Antibody Fv design against peptidylprolyl isomerase

The target is a peptidylprolyl isomerase: MAKKVRASHILVNSEKEAKDILAKLNSGENFEELAKKYSTCPSGRKGGDLGWFGKGMMVKEFEDASFSAKDGDVTGPVKTQFGYHIIKITGNK

The starting Fv, with each chain numbered sequentially: VH: QITLKESGPTLVKPTQTLTLTCTVSGFSAENDRLHWIRQPPGKALEWLGVIWDEGDTTYNAAFMSRLTITKDNSKNQVVLTMNNMDPVDTATYYCARYNLLTEALDYWGQGTLVTVSS VL: DIQMTQSPSSLSASVGDRVTITCKASQDIDLDLAWYQQKPGKAPKLLIYDASIRYTGVPDRFSGSGYGTDFTFTISSLQPEDIATYFCQQNNGYPWTFGQGTKLEIK

Computed backbone of the complex, before any changes:
Amino acid sequence: MAKKVRASHILVNSEKEAKDILAKLNSGENFEELAKKYSTCPSGRKGGDLGWFGKGMMVKEFEDASFSAKDGDVTGPVKTQFGYHIIKITGNK
Amino acid sequence: QITLKESGPTLVKPTQTLTLTCTVSGFSAENDRLHWIRQPPGKALEWLGVIWDEGDTTYNAAFMSRLTITKDNSKNQVVLTMNNMDPVDTATYYCARYNLLTEALDYWGQGTLVTVSS
Amino acid sequence: DIQMTQSPSSLSASVGDRVTITCKASQDIDLDLAWYQQKPGKAPKLLIYDASIRYTGVPDRFSGSGYGTDFTFTISSLQPEDIATYFCQQNNGYPWTFGQGTKLEIK
Repeated sequence: MAKKVRASHILVNSEKEAKDILAKLNSGENFEELAKKYSTCPSGRKGGDLGWFGKGMMVKEFEDASFSAKDGDVTGPVKTQFGYHIIKITGNK
Repeated sequence: QITLKESGPTLVKPTQTLTLTCTVSGFSAENDRLHWIRQPPGKALEWLGVIWDEGDTTYNAAFMSRLTITKDNSKNQVVLTMNNMDPVDTATYYCARYNLLTEALDYWGQGTLVTVSS
Repeated sequence: DIQMTQSPSSLSASVGDRVTITCKASQDIDLDLAWYQQKPGKAPKLLIYDASIRYTGVPDRFSGSGYGTDFTFTISSLQPEDIATYFCQQNNGYPWTFGQGTKLEIK
């Protein structure tokens, strides 16, 4: 079981926006460019990269989704107090 | 649910060493970044430093010669030690939690006033 | 160090008024600015992060804007419970630094 995960995310204000982002990703659009364009989180300016984090560091819904996904997976929408997240796993250790 | 609480002496004498403890609940100090900030009475907040989830520290250069921040993971605590206290160090001391999503300090302890006087 | 200068240092306004506070950074800090509310004897509370994004649970009357060196915090319709001191804070570079505060009072 991984002790830390590295993830990127795209945060949007509605489930509809999150589903639109997923559709764009499924059509082959670049995750990092979509994060720069659409994400409302500060990390969006860096392509959505949050870096490495362990359990307890993120809100529970985000944590659960991130630690249950495989390296390379894109998952979501995940609802948190901040909105709706699309999460891309970029590493685990 | 997420809470931070500062504890330690409220009065120290000049030249003494201050030790403050931040006890956290609802999250793990081991896996998180915790900041120390102080506020002299009637003045602006001053950032003192951060202890990273890896245990490394970054200190404000103005205080780094006498400031140490450590973790006690067995007690879920972060400890501030400041040597050679002076009356100008009288302030309310806060610990605060960094939120990776907002990149800001979203949870603060209640603060503890430390008075430095003879 | 990055200096954060707030204006005005104090402000008196009536319930229902639009209140504007400015914060100027001594160098370009992009969007790396937060606004906090602090009531007497209490810890600061996060209101706005990344210059313009409201933290969860913060009423719509609070907003922020700006980029680079010039930032604005606005309360669109002042309420009695908004009596507090407001601080900006940059997280662009270490040490993190705060504005000196704006004390807001109700007439």

Every structure and binding effect described here is predicted by computation, not measured.

1. Problem: What does tryptophan in place of VH Arg97, in CDR-H3, do to the starting design? Solution: Predicted affinity falls. The swap trades a positive charge for a large aromatic ring, but neither version is placed reliably on the target, so contacts cannot explain the loss. The starting Fv remains the working design.

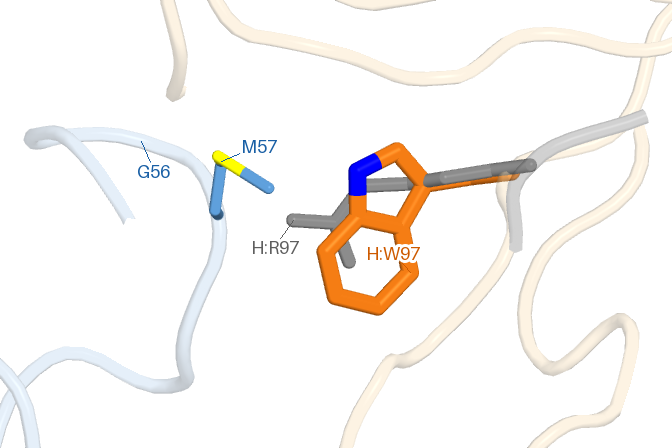
Tryptophan (orange) in place of VH Arg97 (gray), with target Gly56 and Met57 (blue). These views use one predicted model apiece and draw its polar contacts as dashes; the discussion ignores those that don't recur across predictions.

2. Problem: What about tyrosine in place of VH Leu100, in CDR-H3, together with arginine in place of VL Tyr49, in the framework? Solution: The pair ranks lower and is dropped. One swap adds bulk and a hydroxyl, and the other replaces a ring with a charge. The binding geometry stays uncertain, and neither swap can be blamed alone.

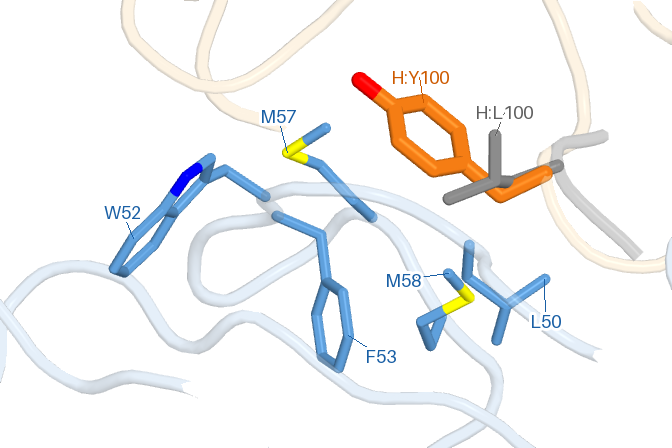
Tyrosine in place of VH Leu100, with target Leu50, Trp52, Phe53, Met57 and Met58.

3. Problem: Does isoleucine in place of VH Leu101, in CDR-H3, make a difference? Solution: The ranking hardly moves. Shifting the side chain's branch point does yield a modelled complex that can be read, with the isoleucine against a hydrophobic group of target residues, Cys41, Met58 and Phe82. A plausible contact need not bring a predicted gain, however, and the working design keeps leucine.

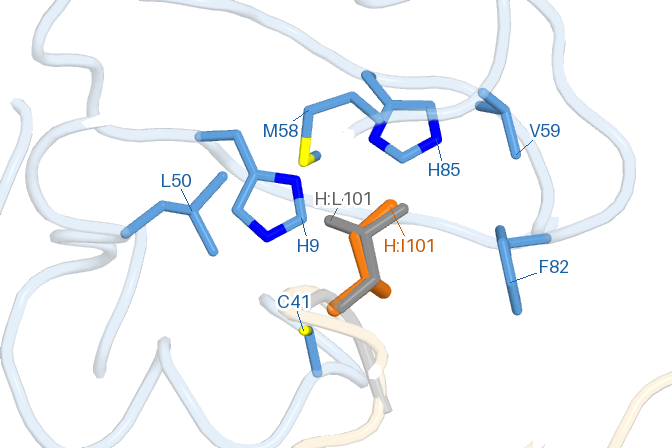
Isoleucine in place of VH Leu101, with target residues including Cys41, Met58 and Phe82.

4. Problem: How does histidine in place of VL Tyr55, in CDR-L2, fare? Solution: Predicted affinity is about the same. The smaller, more polar ring only grazes target Phe82, and the working design offers no dependable picture of the tyrosine for comparison. The swap is not kept.

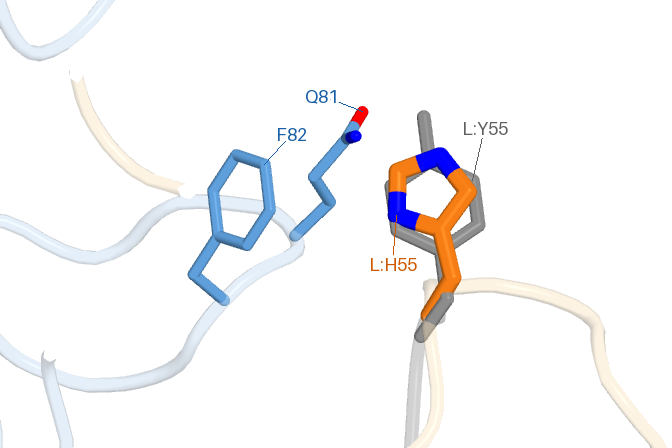
Histidine in place of VL Tyr55, with target Gln81 and Phe82.

5. Problem: What follows from glycine in place of VH Leu100? Solution: The swap is expected to hurt, so leucine stays. Glycine removes a hydrophobic side chain and makes the CDR-H3 backbone more flexible. Either could matter, but without a trustworthy complex before or after, the cause remains open.

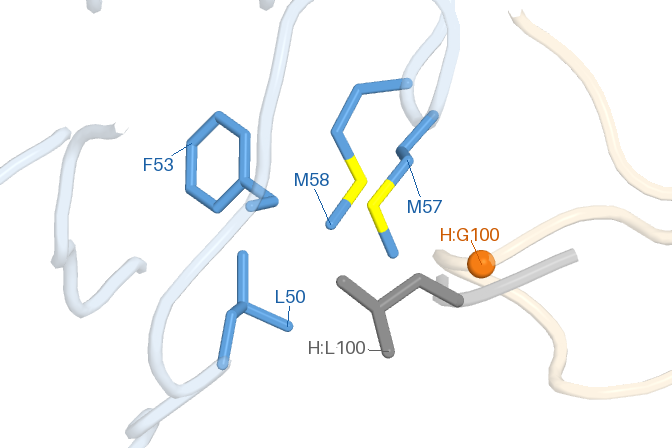
Glycine in place of VH Leu100, with target Leu50, Phe53, Met57 and Met58.

6. Problem: And proline in place of its neighbour, VH Leu101? Solution: This design is less likely to bind, by the model, and is set aside. Proline restricts the backbone and removes an amide hydrogen, which may disturb the loop. That is an inference from chemistry alone, since the Fv's position on the target is unresolved.

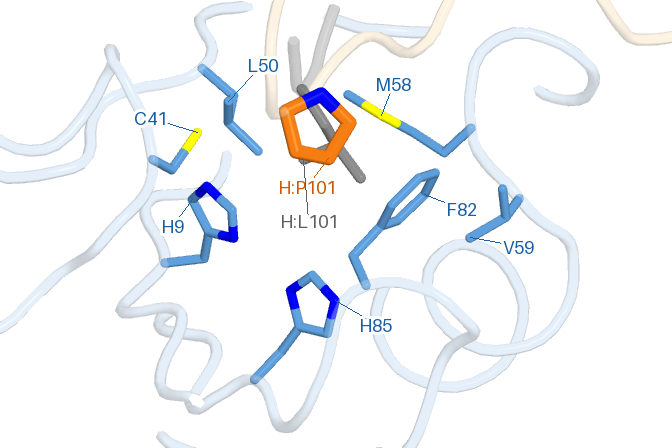
Proline in place of VH Leu101, with target residues including Cys41, Leu50, Met58 and Phe82.

7. Problem: What happens with tryptophan in place of both VL Asp30, in CDR-L1, and VL Asp50, in CDR-L2? Solution: The result ranks roughly level with the working design. Two negative charges give way to broad aromatic surfaces, yet no clear binding arrangement emerges. Neither swap is carried forward.

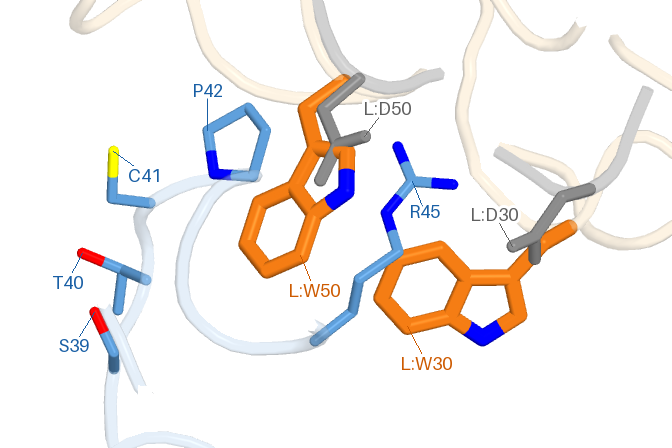
Tryptophans in place of VL Asp30 and VL Asp50, with target Ser39, Thr40, Cys41, Pro42 and Arg45.

8. Problem: What does aspartate in place of VH Trp52, in CDR-H2, do? Solution: Predicted affinity rises sharply, and this becomes the working design. The Fv now takes up a defined position, although the aspartate itself makes no consistent contact with the target. The benefit therefore seems indirect: the bulky tryptophan may obstruct this approach or favor another loop shape. The contacts do not settle which.

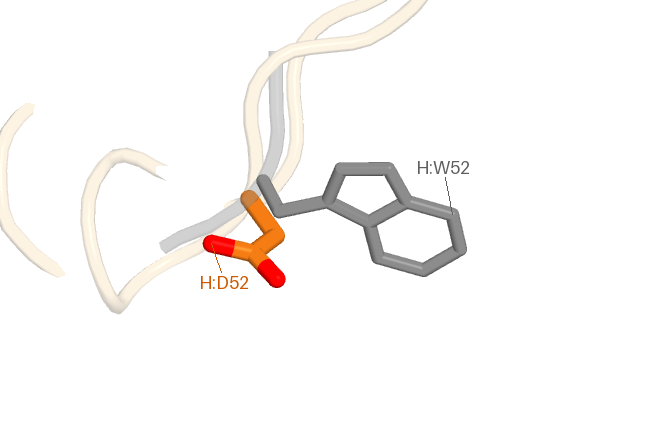
Aspartate in place of VH Trp52, with no target residue near enough to be drawn.

9. Problem: With VH Asp52 present, how does isoleucine in place of VH Leu101 compare? Solution: Predicted binding is essentially unchanged. Leucine lies against target Cys41, Leu50, Met58 and Phe82, whereas isoleucine retains only Met58 and Phe82. Elsewhere, VH Leu100 gains contact with target Met57, while VH Arg97 and VL Thr56 form hydrogen bonds to the target backbone at Gly56 and Gln81, respectively. Gains and losses may cancel, and the swap is not adopted.

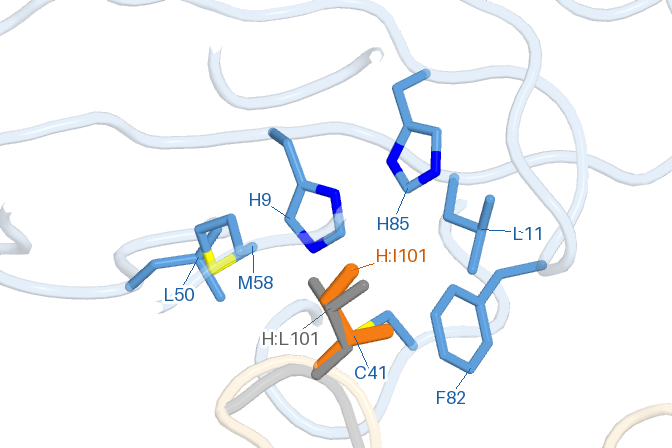
Isoleucine in place of VH Leu101, with target residues including Cys41, Leu50, Met58 and Phe82.

10. Problem: What about tryptophan in place of VL Asp30 on its own? Solution: It is predicted to weaken binding. The aspartate forms a salt bridge with target Arg45, and tryptophan rests against that same arginine without offering an opposite charge. Charge pairing appears to be worth more here than a large contact surface, and aspartate stays.

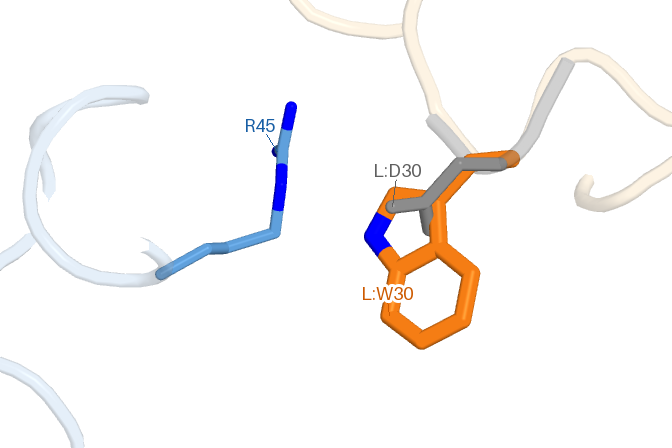
Tryptophan in place of VL Asp30, with target Arg45.

11. Problem: How does the design respond to valine in place of VH Glu103, in CDR-H3? Solution: It ranks lower. Glutamate lies along target Pro42 and makes a salt bridge with target Lys46. The shorter, uncharged valine loses the bridge and merely brushes the proline, so both reach and charge may count. Glutamate is retained.

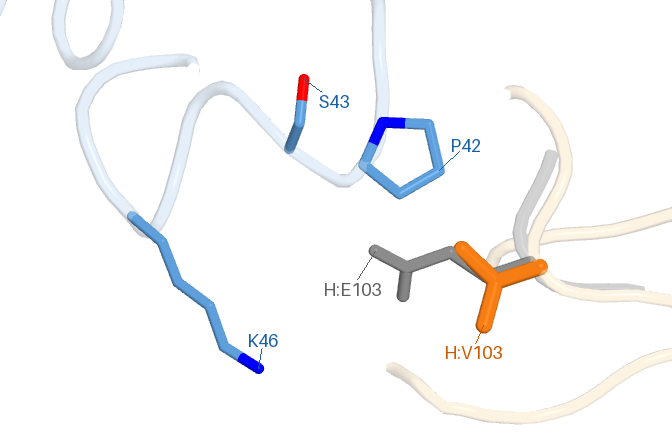
Valine in place of VH Glu103, with target Pro42, Ser43 and Lys46.

12. Problem: What comes of glycine in place of VH Asp32, in CDR-H1? Solution: The swap is expected to help and joins the working design. Aspartate presses against target Met57, while glycine hardly meets it, and VH Asp53 gains a backbone hydrogen bond to target Lys4. Removing a charge from beside a hydrophobic methionine may be favorable, or glycine may let the loops settle differently. Less contact at one position can accompany a better prediction overall.

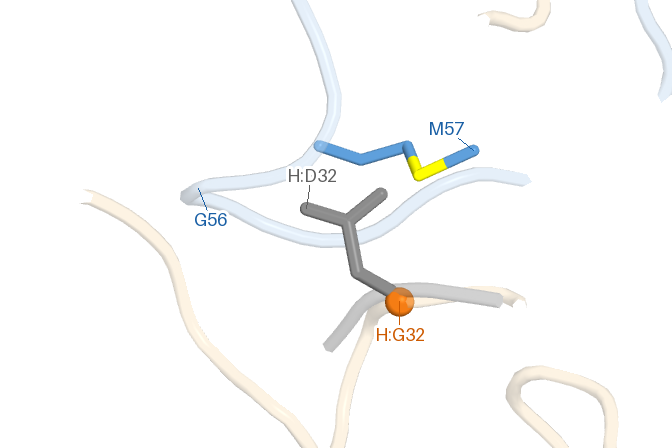
Glycine in place of VH Asp32, with target Gly56 and Met57.

13. Problem: What if tryptophan in place of VH Arg97 is combined with isoleucine in place of VH Leu101? Solution: The design ranks higher, and both swaps enter the working design. Arginine only skims target Met57, whereas tryptophan sits firmly against it, an aromatic and sulfur pairing common in proteins. Isoleucine keeps target Met58 and Phe82 but gives up Cys41 and Leu50. VH Phe27 and VH Ser28 gain contact with target Met57 and Gly56, respectively, while VH Glu54 loses its salt bridge with target Lys4 and VH Leu100 leaves target Leu50. Closer enclosure of Met57 is a plausible reason for the gain, but neither swap is isolated in this setting. Tryptophan alone ranks lower in design 1, and isoleucine alone is neutral in designs 3 and 9, so context seems to matter.

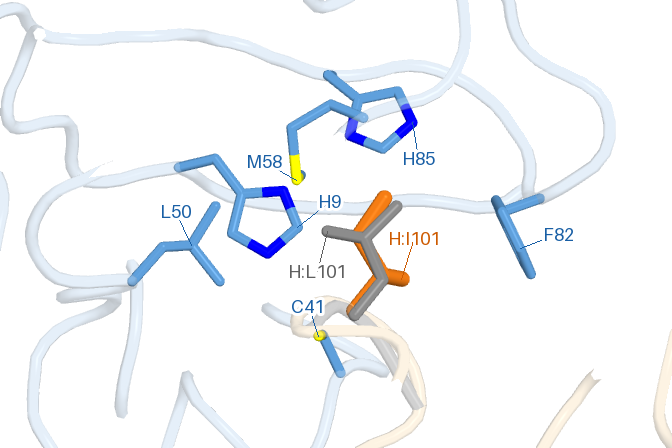
Isoleucine in place of VH Leu101, with target His9, Cys41, Leu50, Met58, Phe82 and His85.

14. Problem: What is the effect of glycine in place of VH Leu100 together with lysine in place of VL Ile53, in CDR-L2? Solution: Predicted affinity falls steeply, and the pair is rejected. Beforehand, the leucine nestles among target Phe53, Met57 and Met58, while the isoleucine just reaches target Thr40. Afterward, the Fv has no reliable placement. Losing the leucine's hydrophobic contacts would fit with design 5, although the new lysine may contribute too.

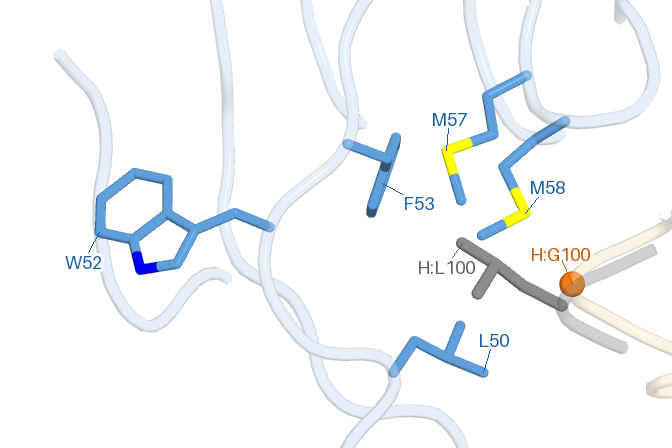
Glycine in place of VH Leu100, with target Leu50, Trp52, Phe53, Met57 and Met58.

15. Problem: How does aspartate in place of VH Asn31, in CDR-H1, fare? Solution: By the model, this design is far less likely to bind. Asparagine fits against target Gly54 and forms a hydrogen bond to the backbone of target Lys55. Aspartate makes only glancing contact with target Lys4, Gly54, Lys55 and Met57, and VH Asp53 loses its backbone hydrogen bond to that Lys4. Though similar in shape to asparagine, aspartate lacks the amide's hydrogen bond donor, which may explain the loss. New contacts from VH Ile101 to target His9 and from VL Thr56 to the backbone of target Gln81 do not compensate, and asparagine stays.

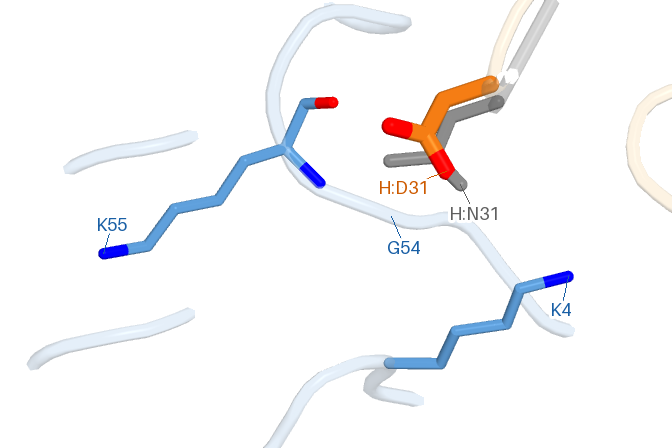
Aspartate in place of VH Asn31, with target Lys4, Gly54 and Lys55.

16. Problem: What about valine in place of VH Glu103 along with isoleucine in place of VL Leu31, in CDR-L1? Solution: The pair ranks far lower and is discarded. Both before and after, the VH position contacts target Pro42 and the VL position contacts target Arg45, and VL Thr56 even gains a hydrogen bond to the backbone of target Gln81. These contacts do not explain the drop. Valine is also unfavorable in design 11, but its share here cannot be separated.

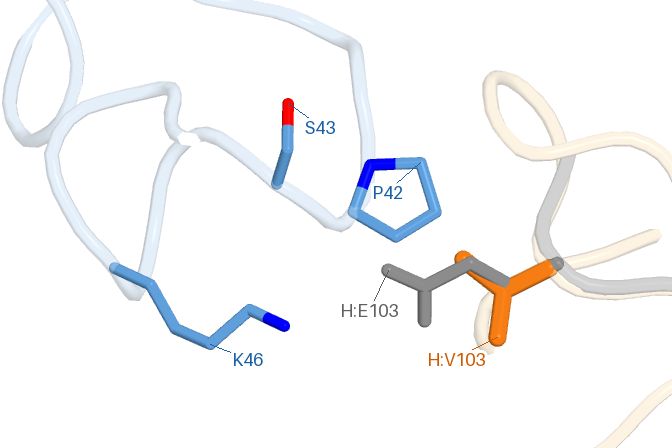
Valine in place of VH Glu103, with target Pro42, Ser43 and Lys46.

17. Problem: What does phenylalanine in place of VH Asn31 do? Solution: The swap is predicted to weaken binding and is not kept. The ring lies against target Lys4 and Gly54 but cannot reproduce asparagine's hydrogen bond to the backbone of target Lys55. VH Asp53 also loses its backbone hydrogen bond to target Lys4, although VH Glu54 regains a salt bridge there and VL Thr56 bonds to the backbone of target Gln81. Both replacements for Asn31 sacrifice the same hydrogen bonds, suggesting that those bonds matter.

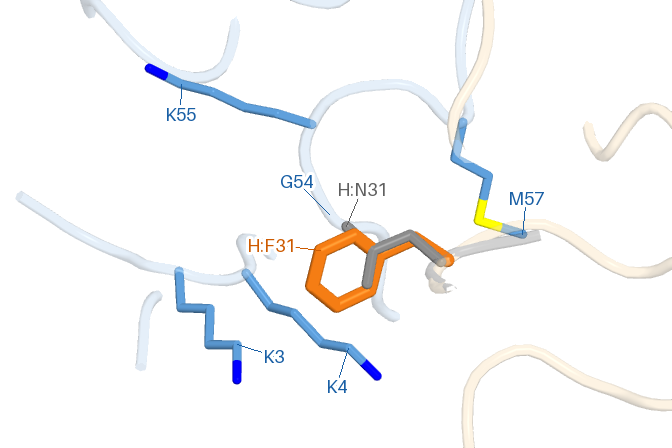
Phenylalanine in place of VH Asn31, with target Lys3, Lys4, Gly54, Lys55 and Met57.

18. Problem: What happens with methionine in place of VH Arg33, in CDR-H1? Solution: Predicted affinity holds about steady. Either side chain makes only faint contact with target Met57, so the charge seems to matter little. VH Ile101 picks up target His9 and VL Thr56 forms a hydrogen bond to the backbone of target Gln81, with no evident benefit. The working design stays as it is.

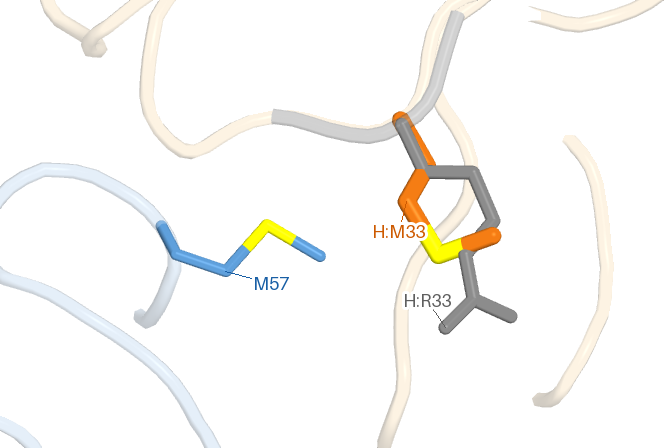
Methionine in place of VH Arg33, with target Met57.

The best overall is design 13, which ranks far higher than the start and has a confidently predicted interface. All its swaps lie in VH: glycine in place of Asp32, aspartate in place of Trp52, tryptophan in place of Arg97 and isoleucine in place of Leu101.

Its sequence is: VH: QITLKESGPTLVKPTQTLTLTCTVSGFSAENGRLHWIRQPPGKALEWLGVIDDEGDTTYNAAFMSRLTITKDNSKNQVVLTMNNMDPVDTATYYCAWYNLITEALDYWGQGTLVTVSS VL: DIQMTQSPSSLSASVGDRVTITCKASQDIDLDLAWYQQKPGKAPKLLIYDASIRYTGVPDRFSGSGYGTDFTFTISSLQPEDIATYFCQQNNGYPWTFGQGTKLEIK

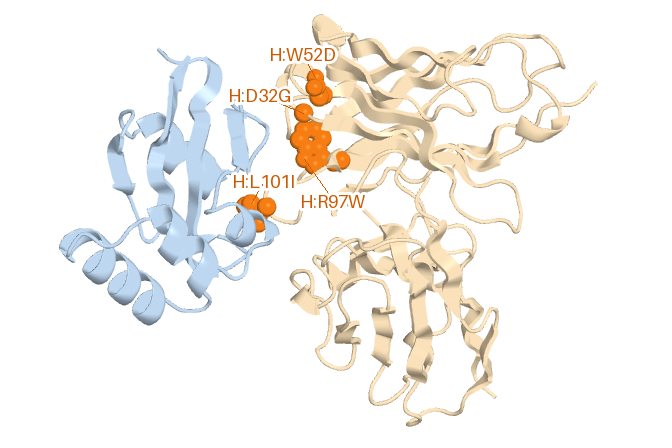
The whole final complex, with the target in pale blue, the binder in pale orange and the side chains that differ from the start as orange spheres.

What, then, does this target want from a binder? The predictions favor a hydrophobic centre in CDR-H3, with VH Trp97 against target Met57, VH Leu100 among target Phe53, Met57 and Met58, and VH Ile101 against target Met58 and Phe82. Leucine and isoleucine at VH 101 rank alike when compared directly. VH Phe27 adds cover over the target's methionines, while VH Thr102 and VL Tyr55 flank target Phe82.

Around that centre, the predictions favor matched polar groups. VH Asn31 supplies an amide for the backbone of target Lys55, VH Ser28 bonds backbone to backbone with target Gly56, and VH Asp53 pairs with target Lys4. VL Asp30, Asp32 and Asp50 form salt bridges with target Arg45, though only Asp30 is tested alone. VH Glu103 and VL Tyr49 lie against target Pro42. Positions with little direct contact count as well: aspartate is strongly preferred to tryptophan at VH 52, and glycine is preferred to aspartate at VH 32.

The predictions argue against aspartate or phenylalanine at VH 31, valine at VH 103 and tryptophan at VL 30, each of which can cost a hydrogen bond or salt bridge. They also disfavor glycine at VH 100 and, at least in the starting design, proline at VH 101, where branched hydrophobic side chains are expected to serve better.